# Nanobody variants against a DUF4843 domain-containing protein

The target was a DUF4843 domain-containing protein from Weeksellaceae.

Target sequence: MKNMLKYLMFFAAFFSIFSCVEDDGLPNPDYDKGSYLNFAKTEGTAGVLAGTNHFDYVIDYETIAAVSGSHDVKLVFDAANSTAVEGVDFQIVNATDNLASGENTGKFTVRVLESGMSPVAKVAKFKLQSATIPNSSFKQEFALSMSLVCNASTFVGTFDVNNGLFGAWSGQTIVQGTDPNTLILKDYIEVGYDIKLTYDPNSGNVTFTPQQTGYLHPSYGMISMKMAVNGAASKVDFCARKLTLNVNYYVSAGSFGDKVDTLTGS

Starting nanobody, the first template: ELQLVESGGGLVQAGGSLTVSCAASGFTVGIYLMHWSRQAPGKERELVATIFFDGSTAYADTVKGRFTISRDNAKNTLYLQMNSLKPEDTAMYYCARREDGPGSKYYWGQGTQVTVSG

In silico complex, binder last:
């Protein structure tokens, strides 16, 4: 009992008085007085920020008309057509929702678990069921794409350092810079001398301009740092919370050579 | 706990040589920036020689060519070999290790006295 296409397939049910108009018996597009279930949208994206343990995604559903009486609606996981695994990648917080008399919208909460996530997305597909409300002809499946989100906001904090010239220490602070795509090593070598890094959010490549470390040698002057002369790339891994700097430490009269500094989130 | 103990100071004639030592405990000298500083009577403490993590060295102009900083990681000891000593080299000599954490703080020994007469 449906026609009129595309976006007029909505409840094709509300559209015909003429029975027969065709021999199938429903009007074109007849919105019957009954209520029919569909999702409000057919897809969504849930990103779990690293370190937050989970993200609760709300899936909305609706009926064409307000229901009469109280009705239970179930969210059903379609495992066969999904790449996500229930209980590992997500939990359905409420598998049944009650749609009260006079209502026409409801919702389900899907808890996406950080422990199941990676930067590569997984998809969970869902369907609606009710013993007392029939399904409509459209929006019968919801695809939830879920992944781990790691970025500068989840990366910053305290790091352990293995510095190629100055040795090892803990308690190194990294913060976001005020310029786009920048990180600041606070007081990296000497108090009062921050080091500003620029990163490419897609590749994780890190660059920086020549900067003073603040270490003042009485004979050689200020030790500064620049990108390694050998051209080796510096890298940030936001998910692993690791920063590798290929750096050249130098003074006005010469260089201490190329070094590798490693900073690991603690 | 962490300790730095200097030794080997004494009285020496101008033009002579002396080695001072710094025995470390509670950490490994080979993985830290280490240095020797000195303080003469009535003067501020000055940096004399530095050995970086990678083993490279740097010296104050006043001692360059006469003094040599070195370390023995097996003995966990820092050395300063002082040659061609002058009366102006008379000072208390301190070894230091860069402190854990960001910045330029240092752990200091108690020092050893070097007196150059002549």
């Amino acid at each position: 009992m449906k026609n009129m296409l595309k976006y007029l397939m909505f409840f094709a049910a509300f559209f015909s008085i003429f029975s027969c108009v065709e021999d199938d018996g429903l009007p074109n597009p007849d919105y019957d007085k009954g209520s029919y279930l569909n999702f409000a949208k057919t897809e969504g994206t849930a990103g779990v920020l690293a370190g937050t343990n989970h993200f609760d995604y709300v899936i909305d559903y609706e009926t064409i008309a307000a229901v009469s009486g109280s009705h239970d609606v179930k969210l059903v996981f379609d495992a066969a057509n999904s790449t996500a695994v229930e209980g590992v990648d997500f939990q359905i917080v409420n598998a049944t929702d009650n749609l009260a008399s006079g209502e026409n919208t409801g919702k389900f909460t899907v808890r996406v678990l950080e422990s199941g996530m990676s930067p590569v997305a997984k998809v969970a597909k869902f369907k609606l069921q009710s013993a007392t409300i029939p399904n409509s002809s459209f929006k019968q499946e919801f695809a939830l794409s879920m992944s781990l989100v790691c970025n500068a906001s989840t990366f910053v904090g305290t790091f352990d350092v293995n510095n190629g010239l100055f040795g090892a220490w803990s308690g190194q602070t990294i913060v976001q810079g005020t310029d786009p795509n920048t990180l600041i090593l606070k007081d990296y070598i000497e108090v009062g001398y921050d080091i500003k890094l620029t990163y490419d959010p897609n590749s994780g490549n890190v660059t920086f301009t020549p900067q003073q470390t603040g270490y003042l040698h009485p004979s050689y002057g200020m030790i500064s740092m620049k990108m390694a002369v050998n051209g080796a790339a510096s890298k940030v891994d936001f998910c692993a919370r690791k920063l590798t700097l290929n750096v050249n430490y130098y003074v006005s009269a010469g260089s201490f050579g190329d070094k590798v500094d490693t900073l690991t989130g603690s | 706990e962490l300790q730095l103990v200097e030794s080997g100071g004494g009285l020496v004639q101008a033009g002579g040589s002396l080695t001072v030592s710094c025995a470390a405990s509670g950490f490994t000298v080979g993985i830290y920036l280490m240095h020797w500083s000195r303080q003469a009577p009535g003067k501020e403490r000055e940096l004399v020689a530095t050995i970086f993590f990678d083993g490279s060295t740097a010296y104050a102009d006043t001692v360059k060519g006469r003094f040599t900083i070195s370390r023995d990681n097996a003995k966990n000891t820092l050395y300063l070999q002082m040659n061609s000593l002058k009366p102006e080299d008379t000072a208390m000599y301190y070894c230091a290790r860069r402190e854990d954490g960001p910045g330029s703080k240092y752990y200091w020994g108690q020092g050893t006295q070097v007196t150059v007469s002549g």

All structures were predicted, and every binding outcome was inferred from them rather than measured.

## 1. S56T, A58S, G103S, S104G

In CDR2, S56 grazed target L165 and F256, and A58 rested against target H217 and Y220. In CDR3, G103 skimmed the target loop around I189, and the S104 backbone hydrogen-bonded to target E190. The mutant ranked lower. It could not be placed reliably on the target, leaving the cause unclear.

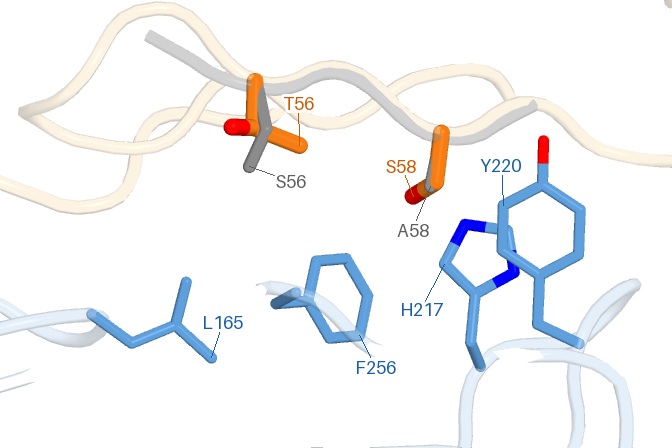
S56T and A58S laid onto the template's pose near target L165, H217, Y220 and F256, with old side chains gray, new ones orange and target residues blue. Here and below, any dashes link polar atoms that lie close in one sampled model; the text counts only contacts that most of the models share.

## 2. F53A

F53 in CDR2 lay against target G164, L165 and G167 and shared a backbone hydrogen bond with L165. Alanine was predicted to be helpful, and the mutant became the template. The backbone bond survived without the packing, suggesting that the ring had crowded this glycine-rich loop.

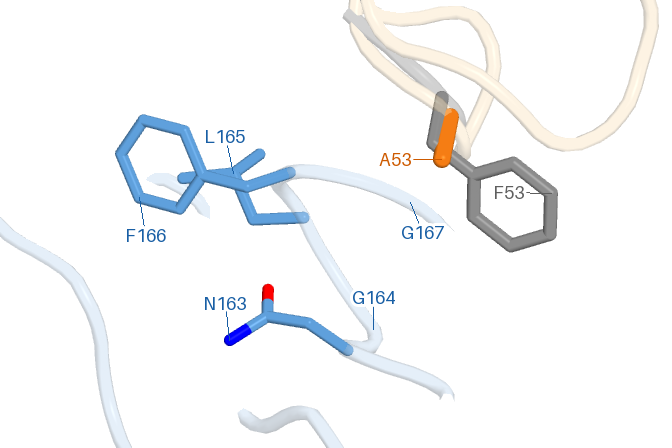
F53A beside the target loop from N163 to G167.

## 3. A53L

Binder A53 held target L165 through its backbone alone. With leucine, predicted binding was weaker, so alanine stayed. Leucine kept the bond and restored packing against target G164, L165 and G167, but its bulk apparently cost more than that packing returned.

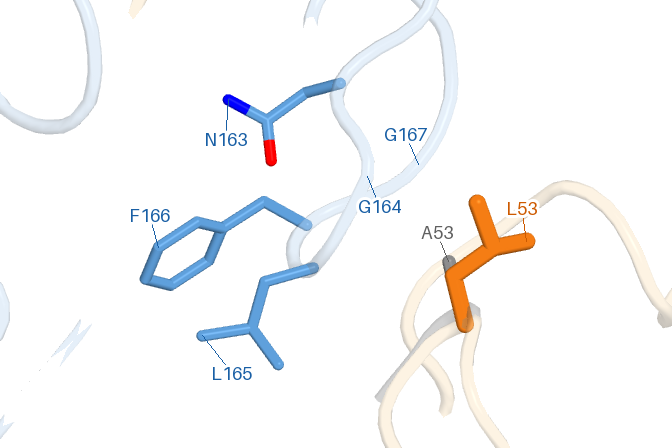
A53L with target G164, L165 and G167.

## 4. L33I, T50V, A53I, D54Y

L33 in CDR1 leaned on target F166 and Y215. In CDR2, T50 brushed target Y215 and H217, A53 bonded to target L165, and D54 formed a salt bridge with target K259. The result was a large predicted loss. No dependable pose emerged; removing the charge at 54 or enlarging 53 may have contributed.

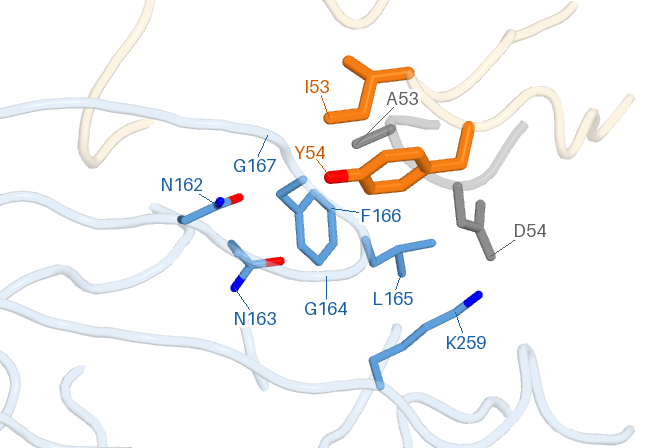
D54Y and A53I near target K259 and the N162–G167 stretch.

## 5. D100G

D100 in CDR3 made only glancing contact with target A168, W169 and S170. The mutant was expected to be a stronger binder and became the template. Glycine just brushed target W169, while framework K64 gained a hydrogen bond to target S219. Shedding an unpaired charge or freeing the backbone may have let the nanobody settle better.

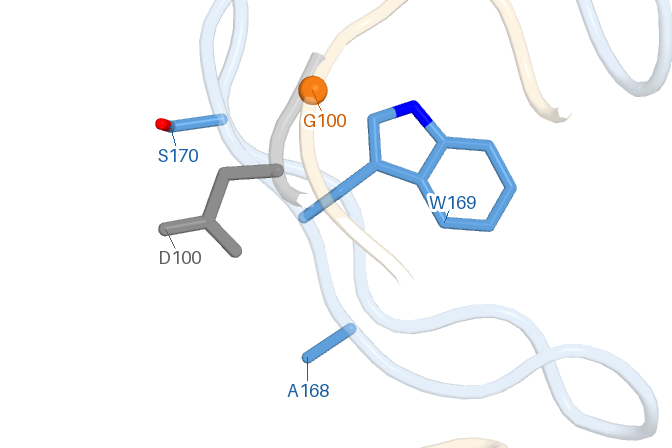
D100G next to target A168, W169 and S170.

## 6. R98Q

R98 in CDR3 lay along target I189 and hydrogen-bonded to its backbone. Glutamine was predicted to be harmful and was dropped. It bonded to target E190 instead, binder E99 met target W169, and binder G101 gained a backbone bond with target Y188. These contacts apparently could not replace arginine's reach and positive charge beside an acidic loop.

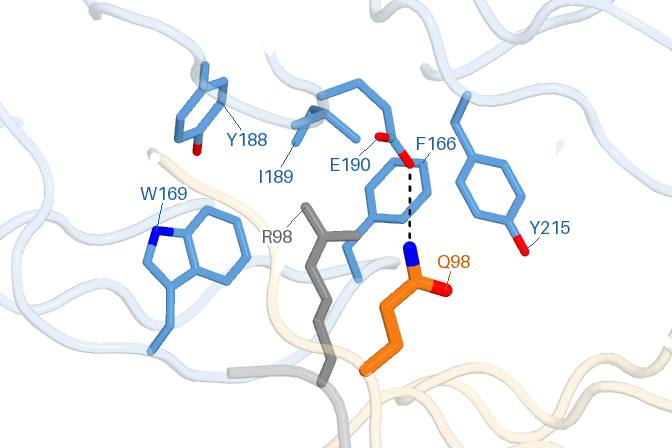
R98Q among target W169, Y188, I189 and E190.

## 7. Y32F, L33I, S56R, G100K

Binder Y32 sat against target A168, and binder L33 against target F166 and Y215. Binder S56 and G100 lightly touched target L165 and W169, respectively. Predicted binding was far weaker. Without a trustworthy pose, contacts could not explain the loss.

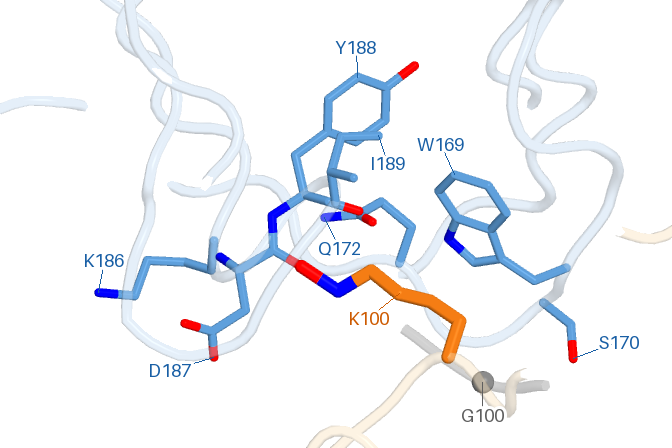
G100K near target W169, K186 and D187.

## 8. Y32L, F52Y, Y59L, S104V

Binder Y32 contacted target A168, and F52 in CDR2 nestled among target L165, F166, Y215 and H217. Binder Y59 skimmed target P218 and S219, and binder S104 hydrogen-bonded to target E190. This combination ranked lower than the template.

Binder Y52 bonded to target Y215 but left F166. Binder L32 still met target A168, although binder I31 lost its backbone bond there. Binder L59 grazed target S219, and binder V104 rested on target E190, which gained a salt bridge with binder R98. The losses at target F166 and A168 were plausible causes, though no change was isolated.

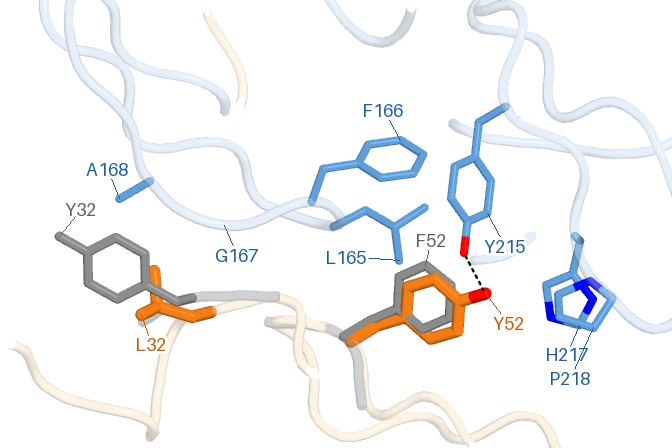
F52Y and Y32L with target L165, F166, A168 and Y215.

## 9. F52W, A53I, R98E, E99F

Binder F52 occupied the largely aromatic patch around target F166. Binder A53 and R98 bonded to the backbones of target L165 and I189, and binder E99 brushed target W169. The mutant was expected to be a much weaker binder.

Binder W52 reached target I223 and F256 but left Y215, and binder I53 lost the backbone bond. Binder E98 bonded to target Y215 but put a negative charge near target E190. That repulsion probably contributed, alongside the added bulk in CDR2.

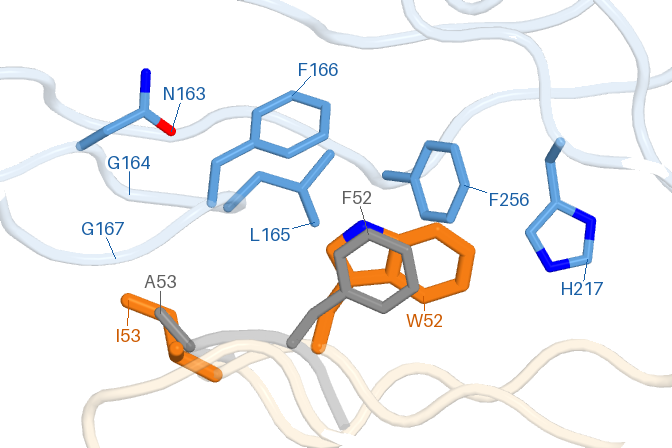
F52W and A53I beside target L165, F166, H217 and F256.

## 10. A53F

Phenylalanine returned in place of binder A53, the backbone partner of target L165. The change was a predicted loss. The bond persisted and the ring covered target G164 and G167, but binder A58, K64 and S104 lost contacts with target P218, S219 and E190, respectively. Bulk here seemed to disturb distant parts of the interface.

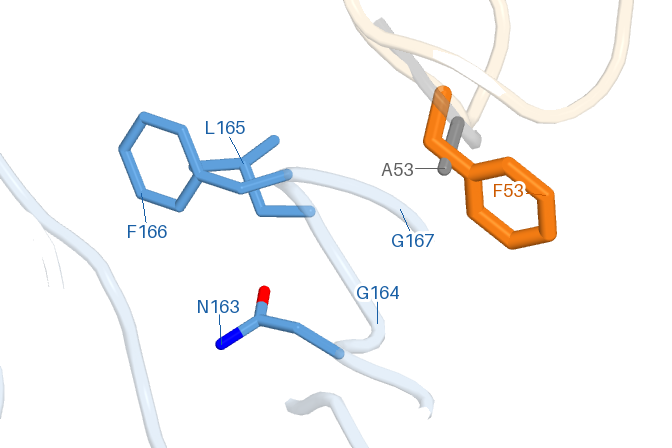
A53F against target G164, L165 and G167.

## 11. T28D, L33I, A53F, G103P

Binder T28 and G103 had no lasting target contacts. Binder L33 touched target F166 and Y215, and binder A53 bonded to target L165. The mutant ranked far lower.

Binder D28 remained free, and P103 only grazed target V191. Binder I33 kept target F166 but lost Y215, binder F53 again covered target G164 and G167, and binder I31 lost its bond to target A168. The ring at 53, already unfavorable alone, likely explained part of the drop.

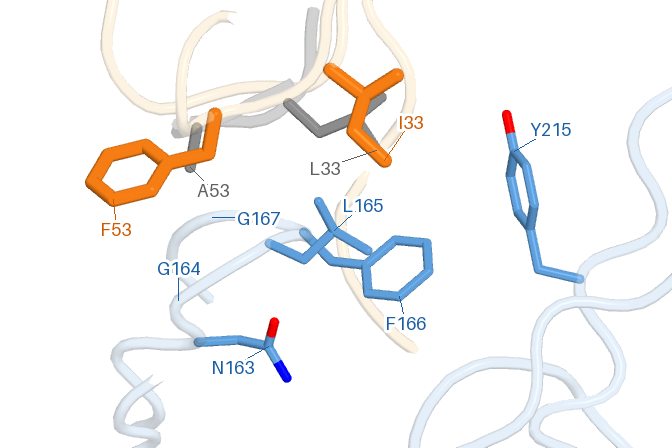
A53F and L33I near target G164, F166, G167 and Y215.

## 12. I31V, Y32F, L33Q, S104V

In CDR1, I31 shared a backbone bond with target A168, Y32 rested on that same residue, and L33 met target F166 and Y215. Binder S104 bonded to target E190. Predicted binding was stronger, and all four changes entered the template.

Binder V31 and F32 preserved the contacts with target A168, while V104 had no stable partner. Binder Q33 stayed against target F166 and hydrogen-bonded to Y215. Binder R98 gained a salt bridge with target E190 and packing against Y215, and binder E99 settled onto target W169. Glutamine's amide may suit the tyrosine hydroxyl, but the gain belonged to the whole set.

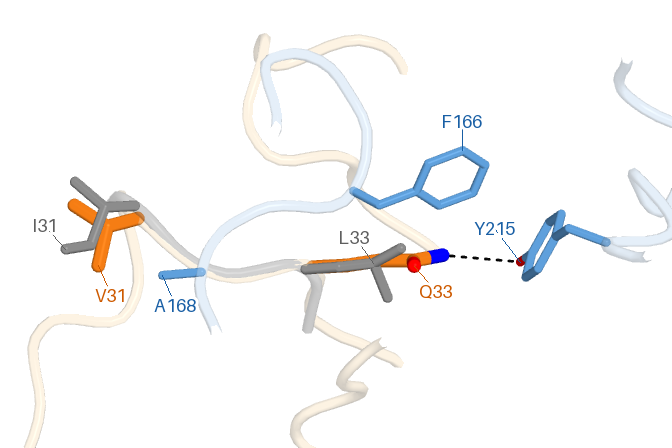
L33Q and I31V with target F166, A168 and Y215.

## 13. F32Y, Q33L, A53V, V104S

Binder F32 touched target A168, binder Q33 and A53 bonded to target Y215 and L165, and binder V104 was unengaged. Together the changes were predicted to be harmful.

Binder Y32 kept its contact, S104 regained target E190, and V53 added packing against target L165. Binder L33 could not hydrogen-bond to target Y215, and CDR3 lost contacts with target Y215, W169 and D187. The three reversions, the larger residue at 53, or both could have been responsible.

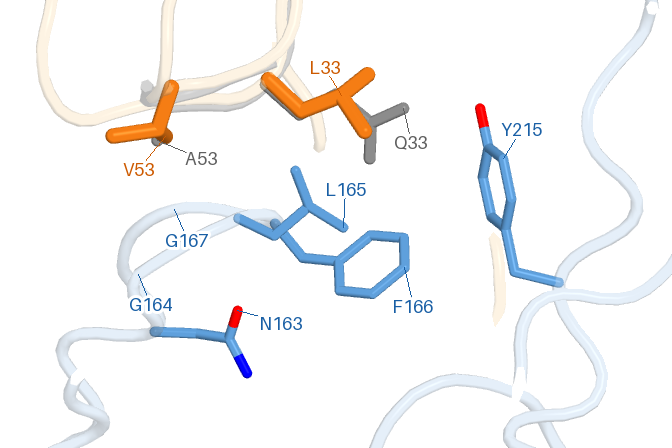
A53V and Q33L beside target L165, F166 and Y215.

## 14. Q33I

Binder Q33 lay against target F166 while hydrogen-bonding to Y215. Isoleucine brought a large predicted loss. It touched both rings but offered no hydrogen bond, suggesting that the polar contact mattered. Branching close to the backbone may also have fitted poorly, since every mutant carrying I33 ranked far below its template.

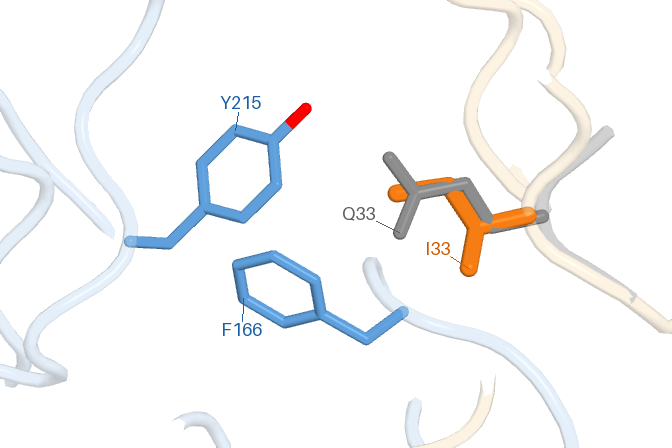
Q33I with target F166 and Y215.

## 15. F32R, A58L, Y59W, G100L

Binder F32 rested on target A168, and binder A58 on target H217 and P218. Binder Y59 skimmed target P218 and S219, and binder G100 brushed target W169 and D187–I189. Predicted binding was much weaker, and the template stood.

The nanobody shifted on the target. Binder R32 and W59 hydrogen-bonded to target A168 and S219. Binder L58 met target H217, Y220 and F256, and binder L100 met target F166 and W169. Binder F52, E99 and G101 lost contacts with target H217, W169 and D187, respectively, so the larger side chains probably displaced a better fit.

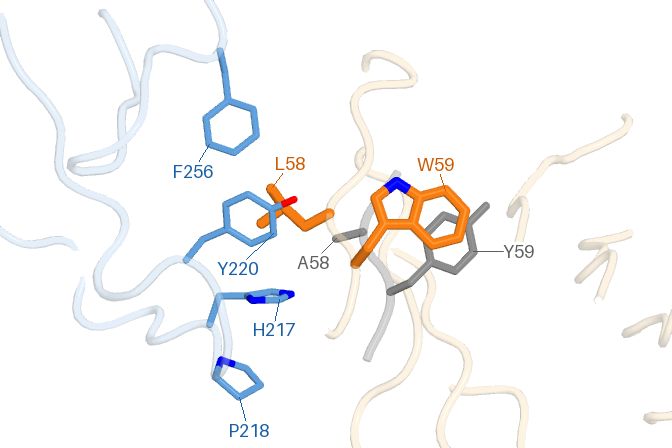
A58L and Y59W near target H217, P218, Y220 and F256.

## The highest-ranked design

Mutant 12 was the best overall and was expected to be a far stronger binder than the start, with a confidently predicted interface. It carried I31V, Y32F, L33Q, F53A, D100G and S104V.

Final sequence: ELQLVESGGGLVQAGGSLTVSCAASGFTVGVFQMHWSRQAPGKERELVATIFADGSTAYADTVKGRFTISRDNAKNTLYLQMNSLKPEDTAMYYCARREGGPGVKYYWGQGTQVTVSG

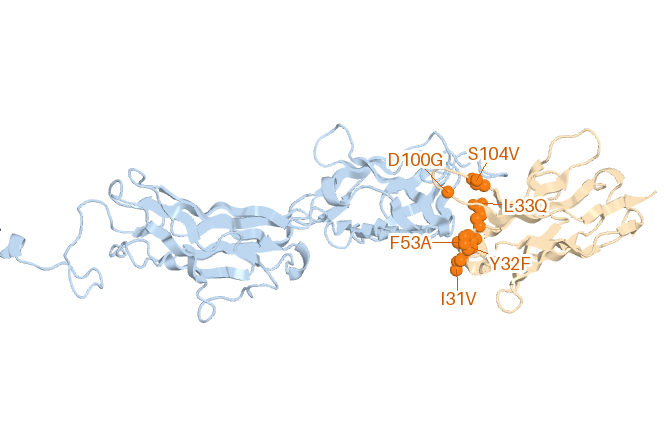
The whole final complex, with the target pale blue, the binder pale orange and side chains that differ from the start as orange spheres.

## What the predictions favored

The predictions favored backbone pairing of binder V31 with target A168, binder A53 with target L165, and binder G101 with target D187 and Y188. Small residues suited this close approach, namely alanine at binder position 53 and glycine at 100. Binder position 33 favored glutamine, which both touched target F166 and bonded to Y215. Binder position 98 favored arginine, long and positive, against target I189 and E190.

The best design also kept binder F52 in the aromatic patch, D54 paired with target K259, and L47 and A58 against target P218, though none was varied alone.

The predictions disfavored bulk at binder position 53, isoleucine at 33, aspartate at 100 and loss of arginine at 98. Larger residues at 52, 58 and 100 fared poorly too, but were tried only alongside other changes. Extra packing often came with weaker predicted binding.